Nanobody side chains against Clostridioides ribosomal protein bS20

A largely helical surface that mixes aliphatic and aromatic side chains with acidic and basic ones poses a chemical problem: a binder has to cover nonpolar groups without stranding charges away from water. Here that surface belongs to the small ribosomal subunit protein bS20 of Clostridioides, and the binder is a 120-residue nanobody. All structures and binding outcomes below are computer predictions, not measurements.

Target sequence: MANIKSAKKRISVIEKKTALNRVRKSQIKTAIRRFEDAVAAGNREDAVAKFQYAQKRIYQVASKGTIHKNAAARKVAKLAQKIKRYERLITSLYFLYIITPM

Starting nanobody: QWQLVESGGGLVQAGGSLRLSCTASGFTFGPHMTGWYRQTAGNEREWVALILDGRPPKYADSVKGRFTISRDNAKNTVYLQMNSLKPEDTAVYYCTAYRIKRGLRLEQYWGQGTPVTVSS

Modelled complex:
Amino acid sequence: MANIKSAKKRISVIEKKTALNRVRKSQIKTAIRRFEDAVAAGNREDAVAKFQYAQKRIYQVASKGTIHKNAAARKVAKLAQKIKRYERLITSLYFLYIITPM
Amino acid sequence: QWQLVESGGGLVQAGGSLRLSCTASGFTFGPHMTGWYRQTAGNEREWVALILDGRPPKYADSVKGRFTISRDNAKNTVYLQMNSLKPEDTAVYYCTAYRIKRGLRLEQYWGQGTPVTVSS
């Protein structure tokens, strides 16, 4: 009797934790998508804000154990490469503007 | 689908004025560079004017003082006001924009062109 009740409780906790982890992983994907949407919309300030939020969210999710800290660091490094490339493209447009019409 | 659509071309007498419009659909201009080129028969497209948000516009020497480029970001439209038109301004006028796409690639888009004829 007590062992059966304890087993049912453990199953319920696992199901709840699994659902939470699924939501948290989805929130990371959404945060990254919103950063890329801001890039495509041409709003640099919004793109920077979305990048900062995505970085923060990734580390928050890692602190909950949903993803390993090494996986979080890899995701953040990839996102940092994206913002760095975005800033280089903006700089290239500015340079093109200065030298056009040469 | 991302498109640039020019309008406002037509026939005008020398000394007259014309205002060209270029509206973007499917994207916003944002901080990216936009402008106007023109092309006469048998020649390459030549630069006319460029605008980048927050910066003074740039003009080809042949149109400086006569043409004014402006951008209305709320309407997602760039304009070319052409005054004191000359027969040598006769060309097909093309709107262009440089954009950073979602995949972090820089791409240039062109409109279909709007013909302008300046008669003497």

Residues are numbered sequentially along each chain, not by an antibody scheme. Each design is made from, and compared with, the best so far, called the reference. The first reference is the starting nanobody, which cannot be placed reliably on the target.

1. Q: Is R55G a predicted gain, a loss, or neutral for binding? A: Neutral. Removing this long, positive CDR2 side chain leaves the nanobody's placement as uncertain as before, so there are no contacts to interpret. Arg55 stays.

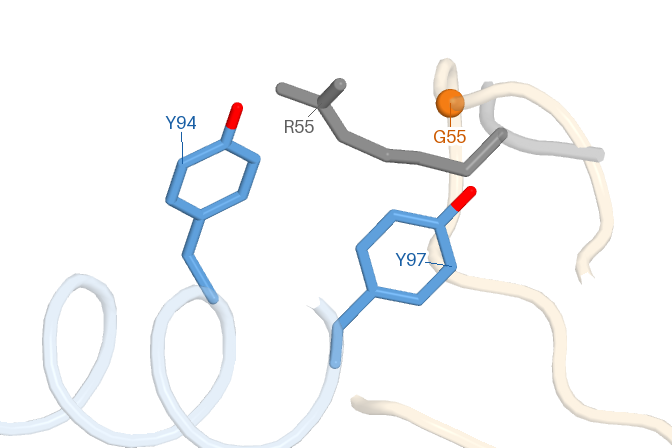
R55G is shown with the old side chain in gray, the new residue in orange, and target Tyr94 and Tyr97 in blue. In every panel, a dashed line is a polar contact in that particular model; only those that persist from model to model count as bonds in the text.

2. Q: Does K58R leave predicted binding intact? A: Yes, and it improves it. The nanobody now takes a defined position, with CDR2 Arg58 resting against target Tyr94 and Phe95 and hydrogen bonding to the Tyr94 backbone. Lysine is also positive, so the benefit may come from arginine's reach and its broad, flat polar end. K58R is carried forward.

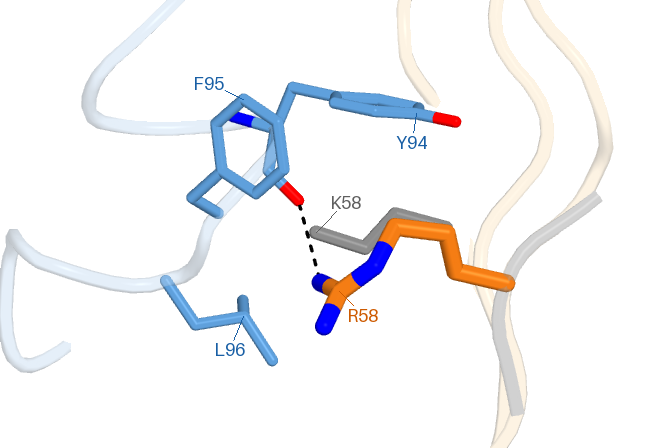
K58R, with the old binder laid onto the new pose, beside target Tyr94, Phe95 and Leu96.

3. Q: Does G103S retain, exceed, or fall short of the reference's predicted binding? A: It exceeds it. In CDR3, Gly103 only grazes target Arg85, and Ser103 has no stable partner on the target. Binder Arg102 gains contact with target Glu36, while binder Pro31 leaves target Asn43. Serine is less flexible than glycine and may steady the loop, an indirect effect that the contacts cannot confirm. G103S is kept.

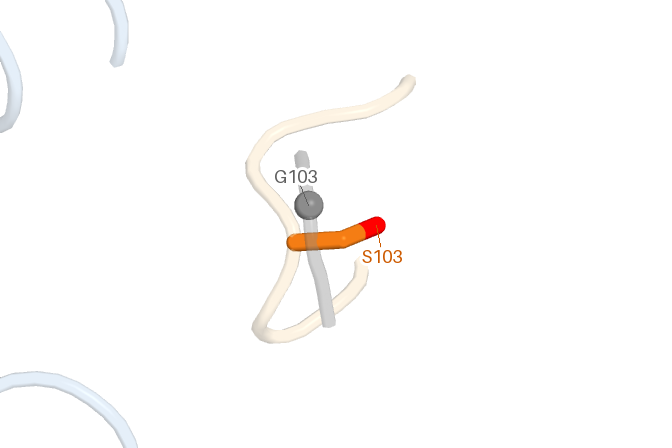
G103S, with no target residue near enough to be drawn.

4. Q: What is the predicted effect of Y59F on binding? A: None. This CDR2 residue makes no lasting target contact with or without its hydroxyl. Binder Leu104 loses touch with target Val39 at no evident cost. Tyr59 stays.

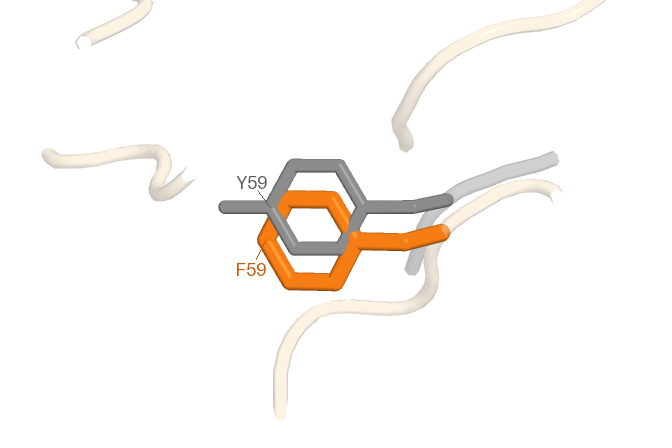
Y59F, with no target residue close enough to appear.

5. Q: Is M33L a gain, a loss, or neutral for modelled binding? A: A gain. CDR1 Met33 lies against target Leu93, Leu96 and Tyr97. Leu33 keeps only the latter two, and binder His32 gains contact with target Gly42. A shorter, less flexible hydrophobic side chain may settle more easily on this nonpolar patch. M33L joins the reference.

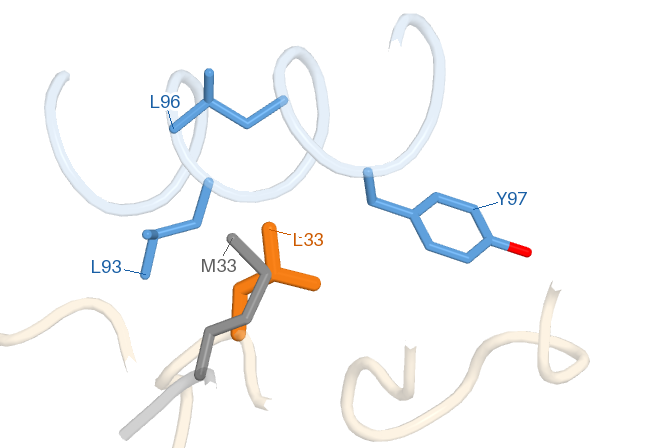
M33L beside target Leu93, Leu96 and Tyr97.

6. Q: Is R55K expected to leave binding intact? A: Yes, essentially untouched. Arginine and lysine at this CDR2 position both lie against target Tyr94 and Tyr97, suggesting that either long, positive side chain suits these rings. The reference is unchanged.

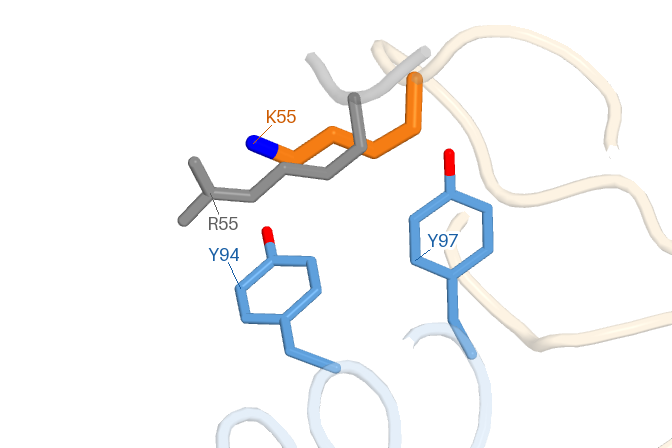
R55K beside target Tyr94 and Tyr97.

7. Q: Does R58I retain, exceed, or fall short of the reference's computed binding? A: It falls far short. In the current reference, binder Arg58 leans on target Tyr97 and hydrogen bonds to the backbone of target Tyr97 and Thr100. With isoleucine, no dependable placement remains. A branched, wholly nonpolar side chain is probably a poor neighbor for these polar backbone groups. Arg58 stays.

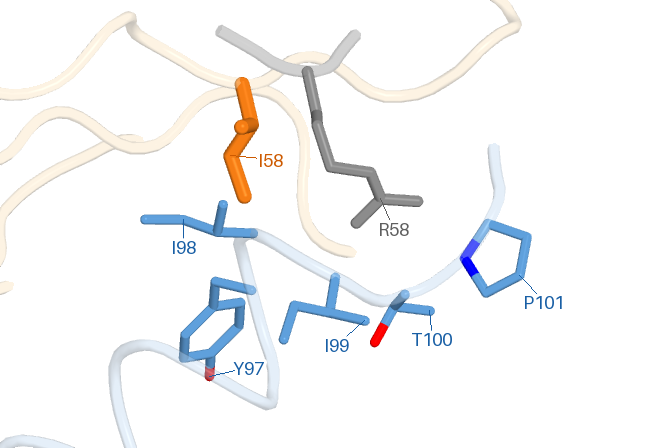
R58I beside target Tyr97, Ile98, Ile99, Thr100 and Pro101.

8. Q: Which word describes the predicted binding consequence of L52W with K101T? A: Improvement. In CDR2, Trp52 keeps leucine's contacts with target Tyr94 and Tyr97 and also reaches Leu93. In CDR3, Thr101 only brushes target Val39, as lysine does. Binder Arg58 gains contact with target Ile98, while binder His32, Leu33 and Leu50 lose target Gly42, Leu96 and Thr100, respectively. The larger ring may cover the helix better, but neither mutation can take the credit alone. Both are carried forward.

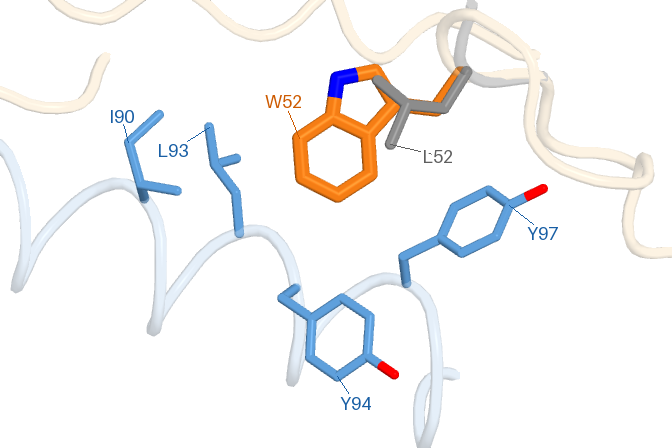
L52W, with the old binder laid onto the new pose, beside target Ile90, Leu93, Tyr94 and Tyr97.

9. Q: Does I100A count as a gain, a loss, or neutral for predicted binding? A: A large loss. CDR3 Ile100 nestles among target Val39, Tyr86, Leu89, Ile90 and Leu93, a hydrophobic cluster drawn from two helical stretches. With alanine, the nanobody has no convincing position on the target. A lone methyl group probably leaves too much of this space empty. Ile100 stays.

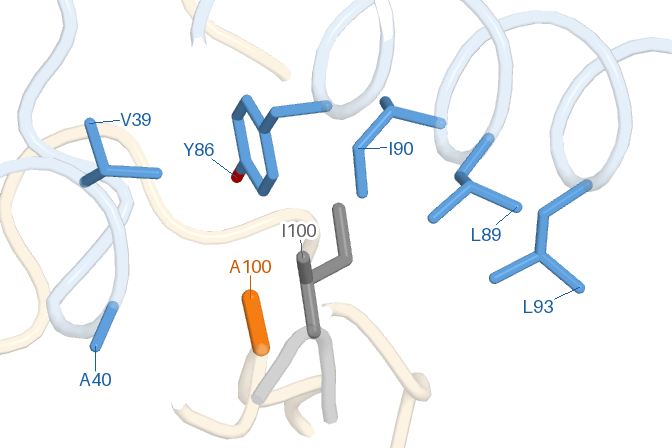
I100A among target Val39, Ala40, Tyr86, Leu89, Ile90 and Leu93.

10. Q: Does Y98H leave modelled binding intact? A: No, it impairs it. Both rings at this CDR3 position meet target Leu93 and Leu96. Binder Leu50 trades target Tyr97 for Thr100, and binder Arg55 gains target Tyr94. The contacts alone do not explain the decline, though the smaller, more polar histidine may be a poorer match for leucines. Tyr98 stays.

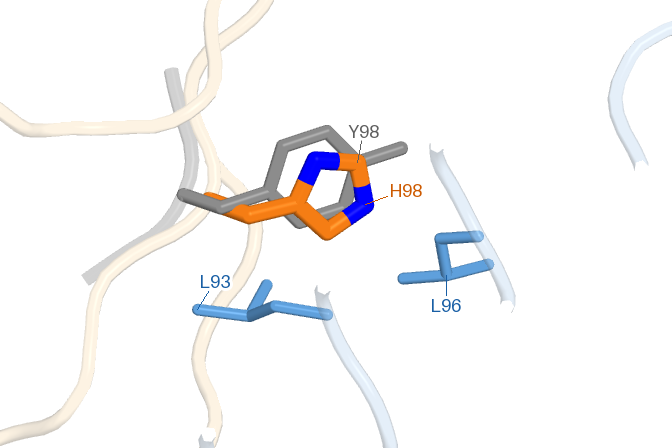
Y98H beside target Leu93 and Leu96.

11. Q: Is L104V predicted to retain, exceed, or fall short of the reference's binding? A: It retains it. In CDR3, Val104 gives up leucine's contact with target Val39 but still meets Lys82, Arg85 and Tyr86, and its backbone still hydrogen bonds to Arg85. Binder Leu106 picks up target Leu89, which may offset the shorter reach. The reference keeps Leu104.

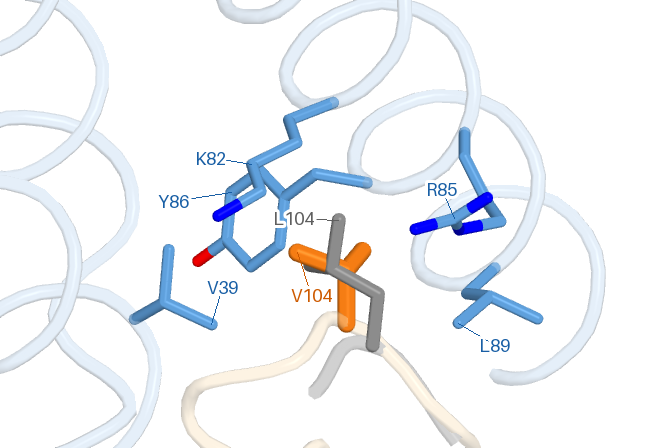
L104V beside target Val39, Lys82, Arg85, Tyr86 and Leu89.

12. Q: What effect do H32I and W52I together have on computed binding? A: None. CDR1 His32 skims target Ala40, Ala41 and Gly42, whereas Ile32 skims target Leu93. Binder Ile52 meets target Leu93, Tyr94 and Tyr97, as tryptophan does. Binder Arg58 loses its hydrogen bond and packing with target Ile98. In possible compensation, binder Thr28 hydrogen bonds to the backbone of target Ala41, and binder Pro31 and Leu33 reach target Ile90 and Leu96, respectively. Neither mutation is kept.

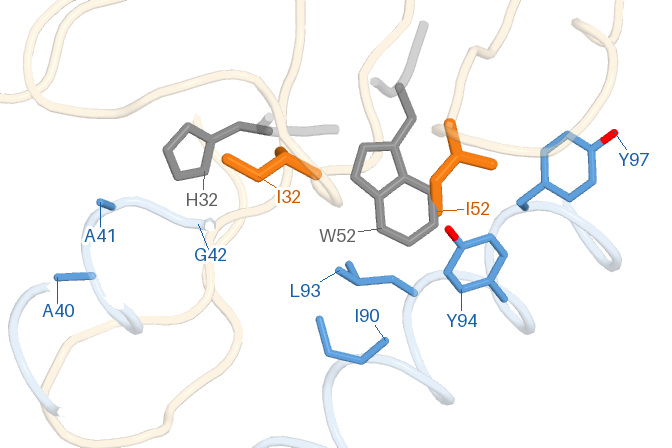
H32I and W52I with target Ala40, Ala41, Gly42, Ile90, Leu93, Tyr94 and Tyr97.

13. Q: Is L106I a gain, a loss, or neutral for expected binding? A: Neutral. CDR3 Leu106 touches target Leu93, and Ile106 touches target Leu89 as well. The two isomers seem to offer similar nonpolar cover, so an added contact need not mean a better design. Leu106 stays.

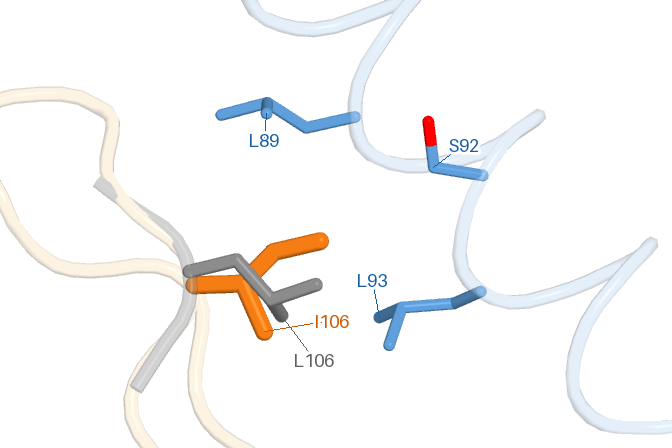
L106I beside target Leu89, Ser92 and Leu93.

14. Q: Do R58L and R102F together leave predicted binding intact? A: No, they impair it severely, and the nanobody sits differently. Binder Arg58 lies against target Tyr97 and Ile98 and hydrogen bonds to their backbone, whereas Leu58 touches only target Ile99. CDR3 Arg102, though close to the like charge of target Arg33, forms salt bridges with target Glu36 and Asp37 and rests on Glu36 and Ala40. Phe102 instead meets target Val39 and Tyr86. Losing polar groups at both positions plausibly explains the result, but their shares cannot be separated. Both arginines stay.

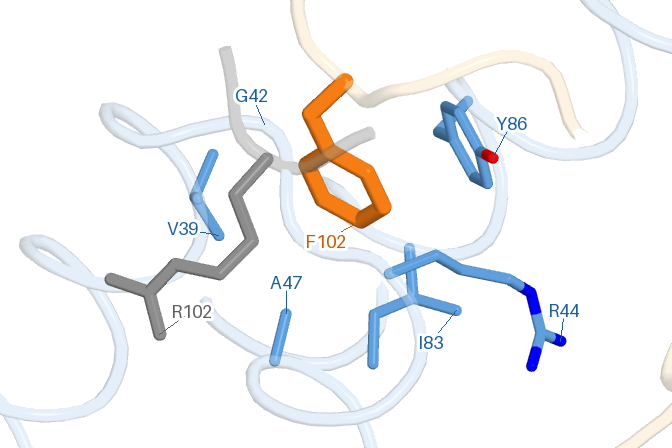
R102F, with the old binder laid onto the new pose, beside target Val39, Gly42, Arg44, Ala47, Ile83 and Tyr86.

15. Q: Does R58Q retain, exceed, or fall short of the reference's modelled binding? A: It retains it. Binder Gln58 still leans on target Tyr97 but lacks arginine's backbone hydrogen bonds and its contact with target Ile98. Neither those bonds nor the charge appears essential in this reference. Glutamine may be tolerated because it is fairly long and polar, although lysine's showing in the starting nanobody suggests that these traits do not always suffice. Arg58 stays.

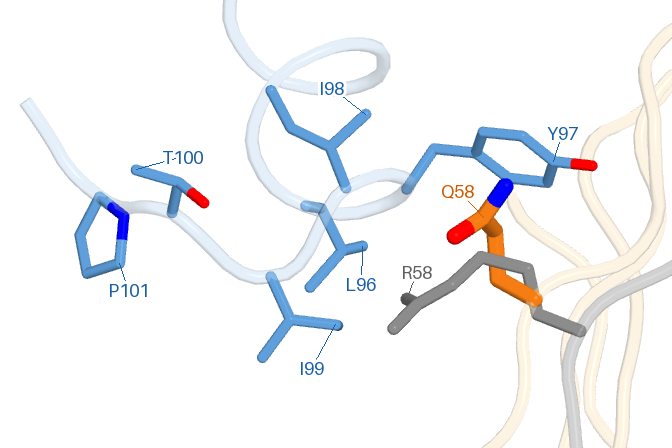
R58Q beside the target stretch from Leu96 to Pro101.

16. Q: What is the predicted binding consequence of W52I alone? A: None. Binder Ile52 preserves the contacts with target Leu93, Tyr94 and Tyr97. Binder Thr28 gains a hydrogen bond to the backbone of target Ala41, and binder His32 and Leu33 regain target Gly42 and Leu96, respectively. Meanwhile binder Leu50 leaves target Tyr97, and binder Arg58 loses its bond and packing with target Ile98. An aromatic ring thus seems unnecessary at position 52, which cautions against crediting it for design 8. Trp52 stays.

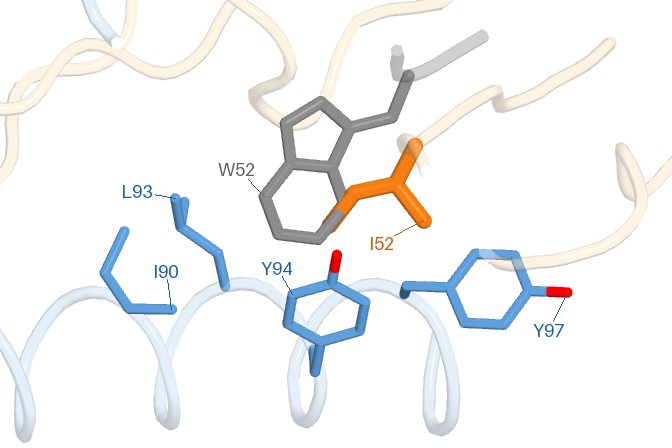
W52I beside target Ile90, Leu93, Tyr94 and Tyr97.

17. Q: Is I100F a predicted gain, a loss, or neutral for binding? A: A large loss. Binder Ile100 fits among target Val39, Tyr86, Leu89, Ile90 and Leu93, but with phenylalanine the complex has no reliable arrangement. The rigid ring is probably too bulky or the wrong shape. Taken with I100A, this suggests that the cluster demands a close fit as well as nonpolar character. Ile100 stays.

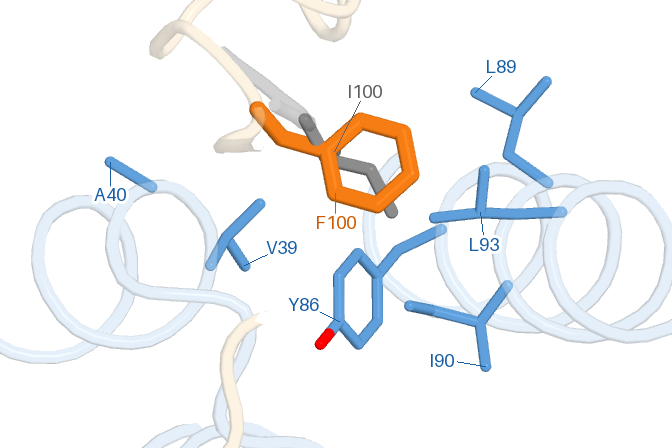
I100F among target Val39, Ala40, Tyr86, Leu89, Ile90 and Leu93.

The best of the series is design 8, which carries M33L, L52W, K58R, K101T and G103S. Its predicted binding is far better than that of the starting nanobody, and its interface is modelled with moderate confidence.

Final nanobody: QWQLVESGGGLVQAGGSLRLSCTASGFTFGPHLTGWYRQTAGNEREWVALIWDGRPPRYADSVKGRFTISRDNAKNTVYLQMNSLKPEDTAVYYCTAYRITRSLRLEQYWGQGTPVTVSS

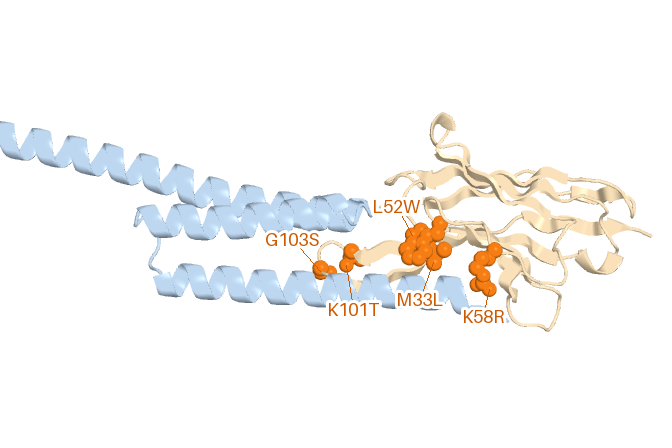
The whole final complex, with the target in pale blue, the binder in pale orange, and the side chains that differ from the start as orange spheres.

Against this target, the predictions favor a well-fitted hydrophobic center. Binder Ile100 supplies it, set among target Val39, Tyr86, Leu89, Ile90 and Leu93. Around it they favor binder Tyr98 over histidine against target Leu93 and Leu96, binder Leu33 over methionine beside target Tyr97, and a sizeable hydrophobic residue, tryptophan or isoleucine, at binder position 52. Binder positions 104 and 106 accept the similar aliphatic residues tried, and position 55 accepts lysine for arginine.

The predictions also favor polar residues flanking this center. Binder position 58 does well with arginine or glutamine beside target Tyr97, and position 103 does better with serine than glycine. Binder Arg102 pairs with target Glu36 and Asp37, though its contribution is not tested alone. The changes to avoid, on these predictions, are shrinking binder Ile100 to alanine or enlarging it to phenylalanine, putting histidine at position 98 or isoleucine at position 58, and making positions 58 and 102 nonpolar together.